# Fitting a minibinder to 2-C-methyl-D-erythritol 2,4-cyclodiphosphate synthase

Our target was 2-C-methyl-D-erythritol 2,4-cyclodiphosphate synthase, an enzyme of the non-mevalonate route to isoprenoids.

Here is its sequence: MNIRIGNGYDIHRLVTGRPLILGGVEIAHTVGLLGHSDADVLTHAIMDAMLGALSLGDIGHYFPPTDPQWQGANSLKLLEQVNQLIIDKGWRINNIDSVIIAEKPKMKPHLIAMRAKLAATLKINPDQVGIKATTNEQLGPVGREEGIAVYAVVLLVKQ

And here is the starting minibinder, 86 residues long: DEKLRKLMEFKGRMYKIFYKIAAKLAKIIVKKYGDPDMDEEDQFYIVKSEVFTALRLGLKRLLKKNGIYDPNEPKDEEDEEEERRQ

The site consisted mostly of loops. The target's Gly17 to Pro19 and Glu26 to Thr30 met the binder's first two helices, while its Lys106, Lys108 and Pro109 faced the early part of the second. A binder loop reached toward the target's Gln71 and Gly72.

Every structure and every shift in binding here came from computation, with nothing measured. Each variant was made from the best design so far, which we will call the incumbent, and all mutations were in the binder.

## The helical face

The first variant combined Tyr19Arg, Asp42Glu and Tyr45Lys. Tyr19 had rested on the target's Ala28, His29 and Thr30, Asp42 had formed a salt bridge with its Lys108, and Tyr45 had lain against its Lys106 and Pro109. This variant was predicted to bind far worse. No reliable bound arrangement emerged, but trading two aromatic rings for positive charges, one beside target lysines, plausibly sacrificed packing and added repulsion.

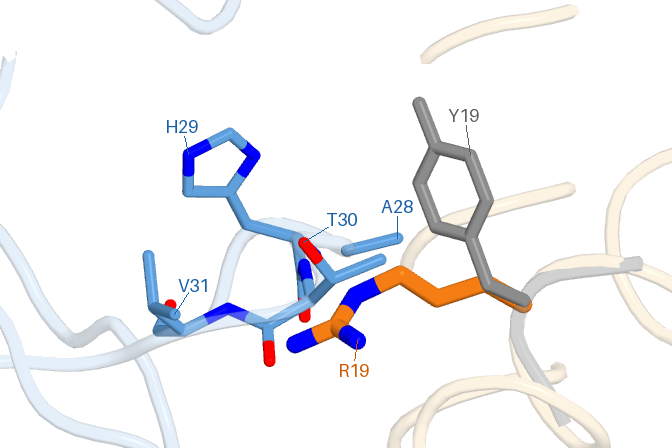
Tyr19Arg laid onto the earlier pose near target Ala28 to Val31, with the old side chain gray, the new one orange and target residues blue. The close-ups each come from a single predicted structure, whose polar contacts are dashed; only those that persist from model to model count as bonds in the text.

Next came Lys11Gly, Tyr45Leu and Glu80Asn. Lys11 had hydrogen-bonded to the backbone of target Gly17, Tyr45 had covered target Lys106 and Pro109, and Glu80, in the third helix, had grazed target Asn74 and Lys77. Together they were expected to help, and the variant became the incumbent. Leu45 kept the tyrosine's partners, while Gly11 and Asn80 made little or no contact. A hydrogen bond to target Gln71 passed from binder Pro71 to Asn72. None of this clearly explained the gain.

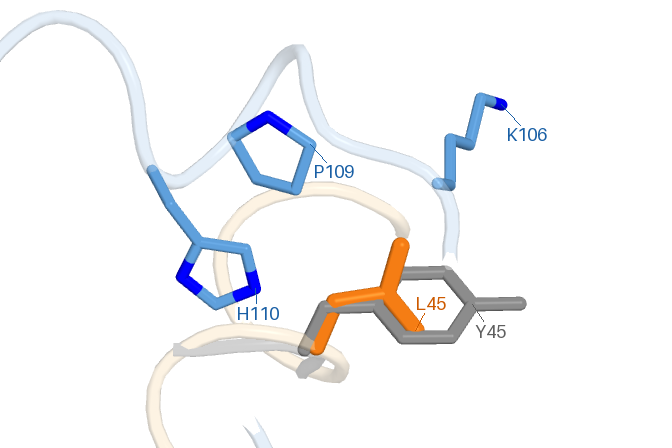
Tyr45Leu beside target Lys106, Pro109 and His110.

## The binder's loop and second helix

Pro74Leu and Lys75Leu altered the loop, where Pro74 had nestled against target Pro19, Ile21 and Asp38, and Lys75 had bonded backbone to backbone with target Gly72. Predicted binding stayed about the same, so the incumbent remained. Leu75 took over the contacts with Pro19 and Asp38, and Leu74 moved to target Gln71 and Gly72. The loop apparently compensated by rearranging, with another nonpolar side chain standing in for proline.

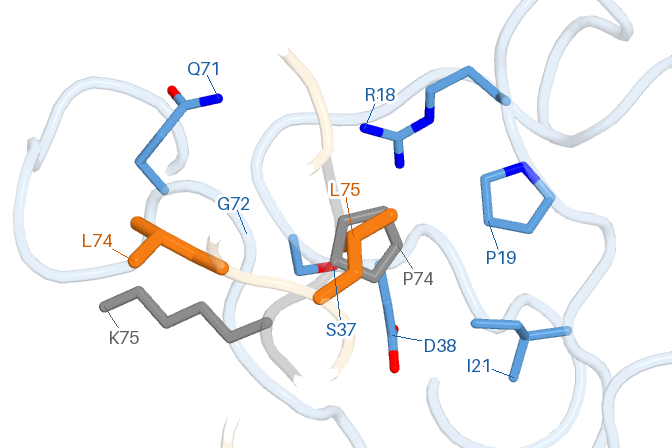
Pro74Leu and Lys75Leu among target Pro19, Asp38, Gln71 and Gly72.

What about Phe52Tyr, Asp70Asn and Pro74Trp? Phe52 had touched target Ala28, Asp70 had brushed target Arg18, and Pro74 had occupied its patch around target Pro19. The result was expected to be a much weaker binder. Tyr52 additionally reached target Glu26, Asn70 made no lasting contact, and Trp74 kept the proline's partners. However, binder Asn72 lost its bond to target Gln71, and Lys75 its packing against target Gly72, so the added bulk may have disturbed the loop.

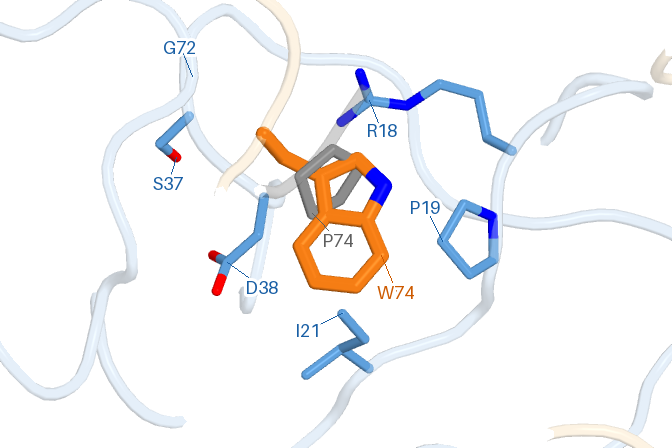
Pro74Trp with target Pro19, Ile21 and Asp38.

Another variant carried Met8Leu, Ser49Val and Arg56Tyr. Met8 had leaned on target Arg18, Ser49 had hydrogen-bonded to the backbone of target Ala28, and Arg56 had made a salt bridge with target Glu26. These mutations were expected to hurt badly. The binder settled in a different position, with Val49 on target Lys117, Tyr56 on target Ala116 and Pro126, and Leu8 without a steady partner. Removing two polar anchors probably cost the second helix its usual seat.

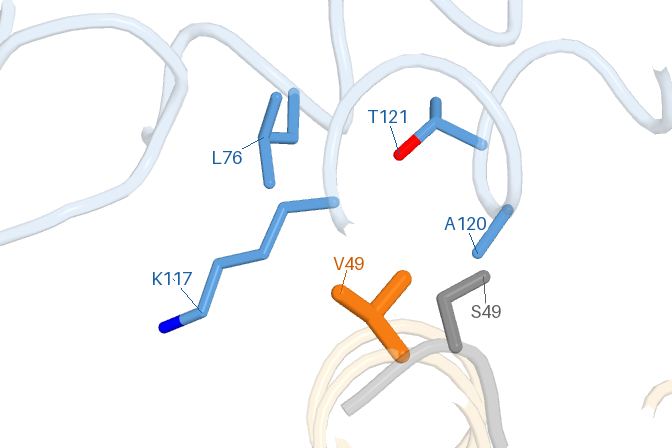
Ser49Val, with the old binder laid onto the new pose, near target Leu76, Lys117, Ala120 and Thr121.

## Around the target's Gly17 and Arg18

Met8Gln was paired with Gly11Lys, which restored the original lysine. Met8 had contacted target Arg18, while Gly11 had hardly reached target Gly17. The pair was predicted to bind better and was carried forward. Lys11 again lay against Gly17, and Gln8 just skimmed target Thr16 and Gly17. Lysine may have helped through that contact or by favoring a helix more than glycine does, though its share could not be separated from the glutamine's.

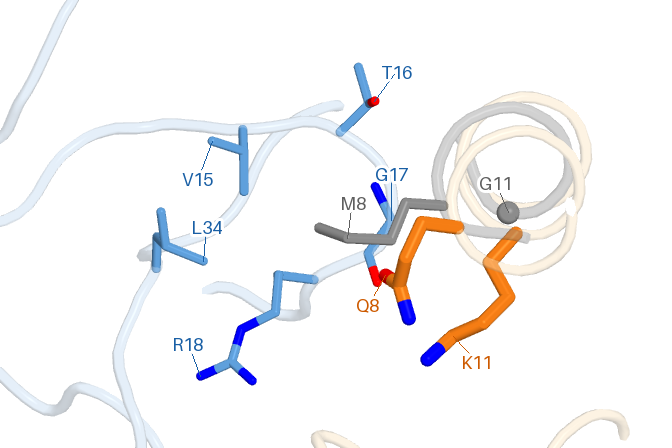
Met8Gln and Gly11Lys near target Thr16, Gly17 and Arg18.

Then came Ile46Phe and Asn72Leu. Ile46 had sat against target Pro109, and Asn72 had hydrogen-bonded to target Gln71 and, through its backbone, to target Arg18. A weaker binder was expected, and the incumbent stayed. Phe46 only grazed target Pro109 and His110. Leu72 kept the backbone bond but lost Gln71, which bonded to binder Pro71 instead. The ring may have fitted less well than isoleucine, although either mutation could have been responsible.

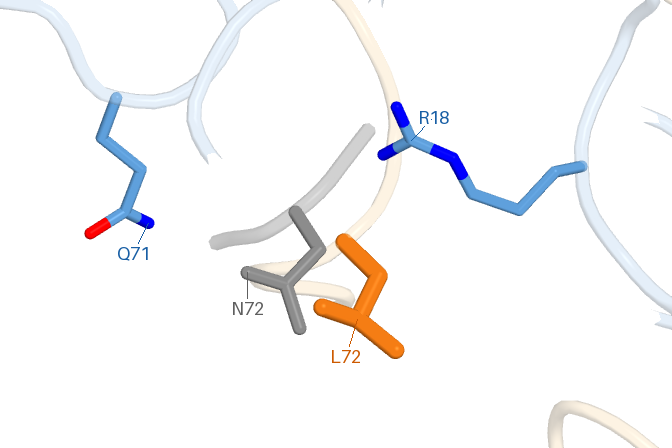
Asn72Leu with target Arg18 and Gln71.

Three lysines changed together in Lys11His, Lys48Ile and Lys75Ser. They had rested on the target's Gly17, Ala28 and Gly72, respectively. This set was predicted to bind worse. His11 still met Gly17, and Ser75 exchanged packing for an extra hydrogen bond to Gly72. Ile48 scarcely reached Ala28, and binder Tyr19 slipped off target Thr30. Looser packing seemed to outweigh the new bond.

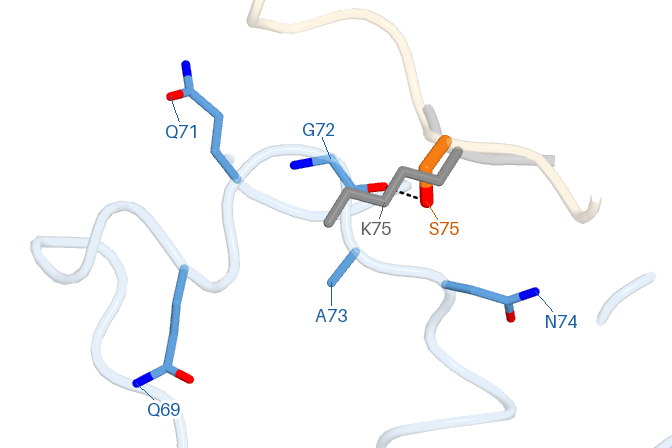
Lys75Ser beside target Gln71, Gly72 and Ala73.

## Along the target's Glu26 to Thr30

The next variant combined Ser49Arg, Pro74Ser and Arg84Gln. Ser49 had fitted against target Ile27 and Ala28, Pro74 against target Pro19 and Asp38, and Arg84 had stood near the like charge of target Lys77. The combination was expected to hurt severely, and it gave no dependable model of the complex. Arginine was probably too large for a position so close to the target's backbone, whatever relief came from removing the charge at 84.

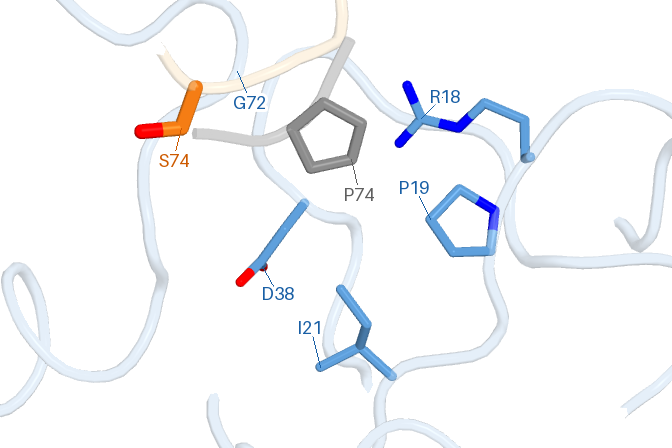
Pro74Ser laid onto the earlier pose, near target Pro19, Ile21 and Asp38.

On the first helix, Gly12Lys accompanied Tyr19Asn. Gly12 had lightly touched target Thr16 and Gly17, while Tyr19 had spanned target Ala28 to Thr30. This variant was predicted to bind much worse. Lys12 settled against Thr16, but Asn19 reached only Thr30, which binder Lys16 no longer touched, and binder Asn72 lost its bond to target Gln71. A small amide likely could not replace the ring's broad surface.

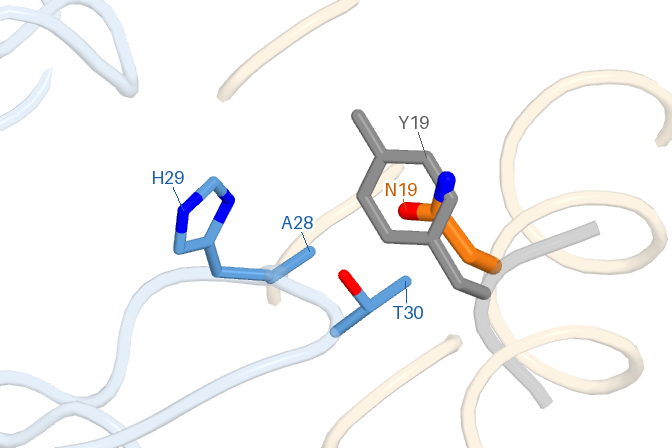
Tyr19Asn facing target Ala28, His29 and Thr30.

Now consider Leu45Tyr, Thr53Val and Asn72Asp. Leu45 had met target Lys106 and Pro109, Thr53 had hydrogen-bonded to target Glu26, and Asn72 to target Gln71. They were expected to make little difference and were not kept. Tyr45 held the same partners, Val53 touched Glu26 without the bond, and binder Pro71 again took over the bond to Gln71. Either the two original bonds were dispensable, or the other changes offset their loss.

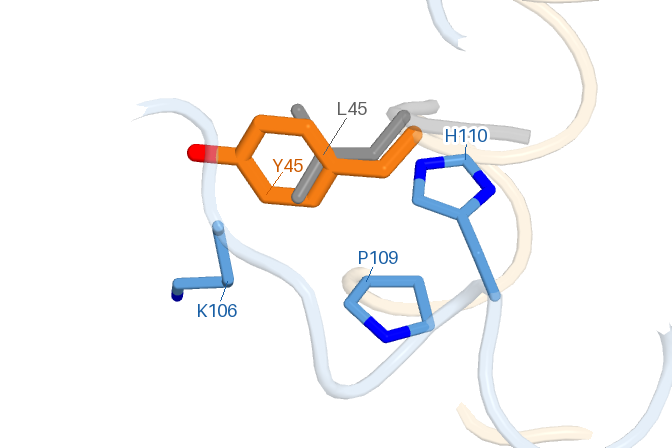
Leu45Tyr next to target Lys106, Pro109 and His110.

Tyr19Asp, Ile46Glu and Asn80Asp introduced three acids. Tyr19 had covered target Ala28 to Thr30, Ile46 had met target Pro109, and Asn80 had brushed target Asn74 and Lys77. The prediction was for a far weaker binder. Asp19 retained only Thr30, Glu46 made glancing contact with target Pro109 and His110, and Asp80 stayed peripheral. Charged groups probably made poor substitutes where ring and hydrocarbon had covered nonpolar surface.

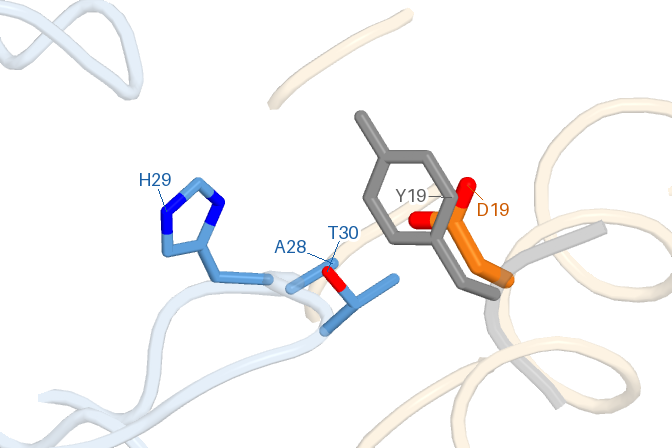
Tyr19Asp opposite target Ala28, His29 and Thr30.

## The contacts with the target's Gly72 and Ala28

Val30Ile came with Pro74Asp and Lys75Asp. Val30 had no lasting target partner, whereas Pro74 had lain on target Pro19 and Asp38, and Lys75 had held target Gly72. The trio was expected to hurt. Ile30 remained out of contact, Asp74 only brushed Gly72, and Asp75 let go. Two negative charges may have been unwelcome near the target's Asp38, and the loop also lacked proline's stiffness.

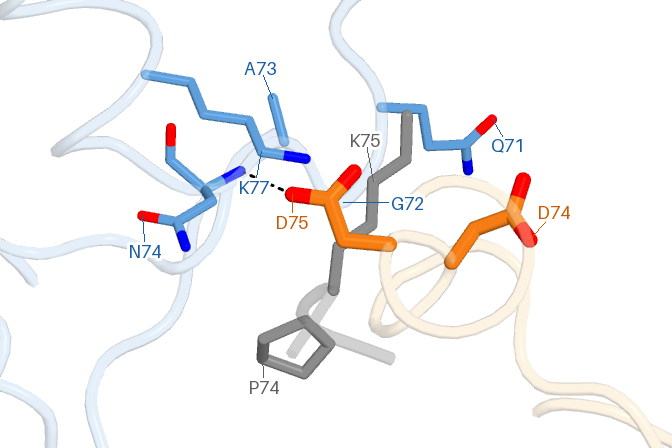
Pro74Asp and Lys75Asp, with the old binder laid onto the new pose, near target Gln71 to Asn74 and Lys77.

Leu45Tyr and Asn80Glu restored two starting residues, alongside Lys48Met. Leu45 had touched target Lys106 and Pro109, Lys48 target Ala28, and Asn80, faintly, target Asn74 and Lys77. This variant was predicted to bind better and became the incumbent. Tyr45 and Met48 kept the same partners, while Glu80 hydrogen-bonded to Asn74 and lay against Lys77. Glutamate's longer reach, an uncharged methionine beside alanine and tyrosine's broader face could each have contributed.

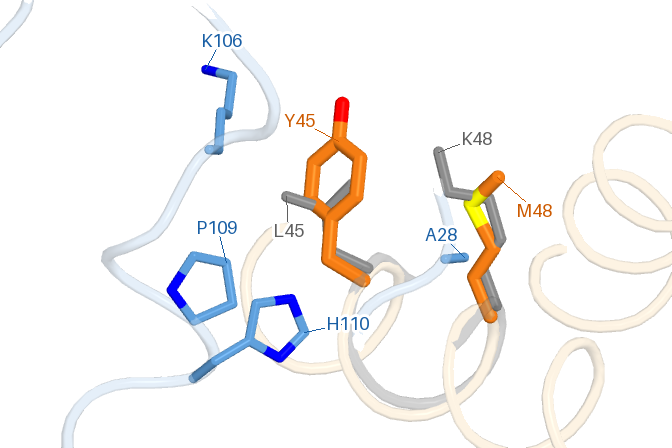
Leu45Tyr and Lys48Met with target Ala28, Lys106, Pro109 and His110.

Ser49Tyr, Phe52Glu and Lys75Gln followed. Ser49 had bonded to the backbone of target Ala28, Phe52 had pressed on that same alanine, and Lys75 had held target Gly72. A much weaker binder was expected, and no trustworthy placement was found. Crowding at 49 and a negative charge at 52, near target Glu26, were both plausible causes.

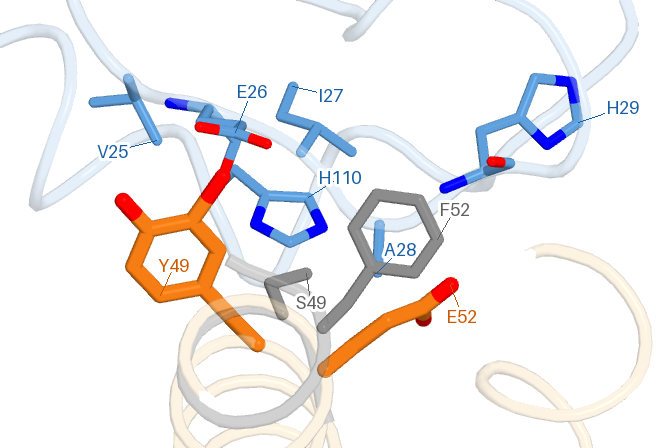
Ser49Tyr and Phe52Glu near target Glu26, Ile27 and Ala28.

Met48Lys was combined with Lys75Gly. Met48 had rested on target Ala28, and Lys75 had both touched and hydrogen-bonded to target Gly72. The pair was predicted to bind far worse. Lys48 still met Ala28 and Gly75 kept the backbone bond, but the packing on Gly72 vanished, as did binder Asn72's bond to target Gln71. Glycine may have loosened the loop, and losing methionine may have added to the cost.

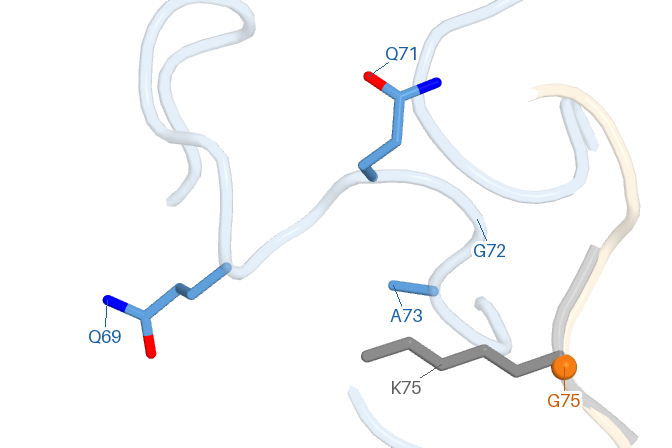
Lys75Gly alongside target Gln71, Gly72 and Ala73.

## The interface as a whole

The best design overall was the variant made with Leu45Tyr, Lys48Met and Asn80Glu. It was predicted to bind far better than the start, with a confidently modelled interface. Because three early mutations had been reversed, it differed from the start only by Met8Gln and Lys48Met.

Here is its sequence: DEKLRKLQEFKGRMYKIFYKIAAKLAKIIVKKYGDPDMDEEDQFYIVMSEVFTALRLGLKRLLKKNGIYDPNEPKDEEDEEEERRQ

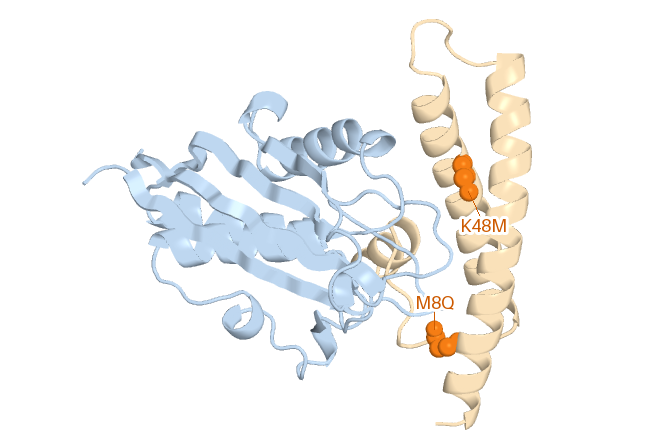
The final complex, with the target pale blue, the binder pale orange and the side chains changed by Met8Gln and Lys48Met as orange spheres.

So what did this target want? Mutations always came in groups, so the lessons for single positions are inferences. Chiefly, the predictions favored a close fit around target Ala28: a broad aromatic at binder position 19, a small hydrogen-bonding serine at 49, methionine at 48 and phenylalanine at 52. Every incumbent also paired binder Arg56, Glu41 and Asp42 with target Glu26, Lys106 and Lys108, and covered target Pro109 with isoleucine at 46 and tyrosine or leucine at 45.

Toward the edges, the predictions favored binder Gln8 with Lys11, Glu80 reaching target Asn74, and a loop with compact Pro74 on target Pro19 and Lys75 on target Gly72, although paired leucines were tolerated there. They argued against small or charged replacements at binder position 19, anything bulkier at 49, acids at 46, 52, 74 or 75, tryptophan at 74, and serine or glycine at 75.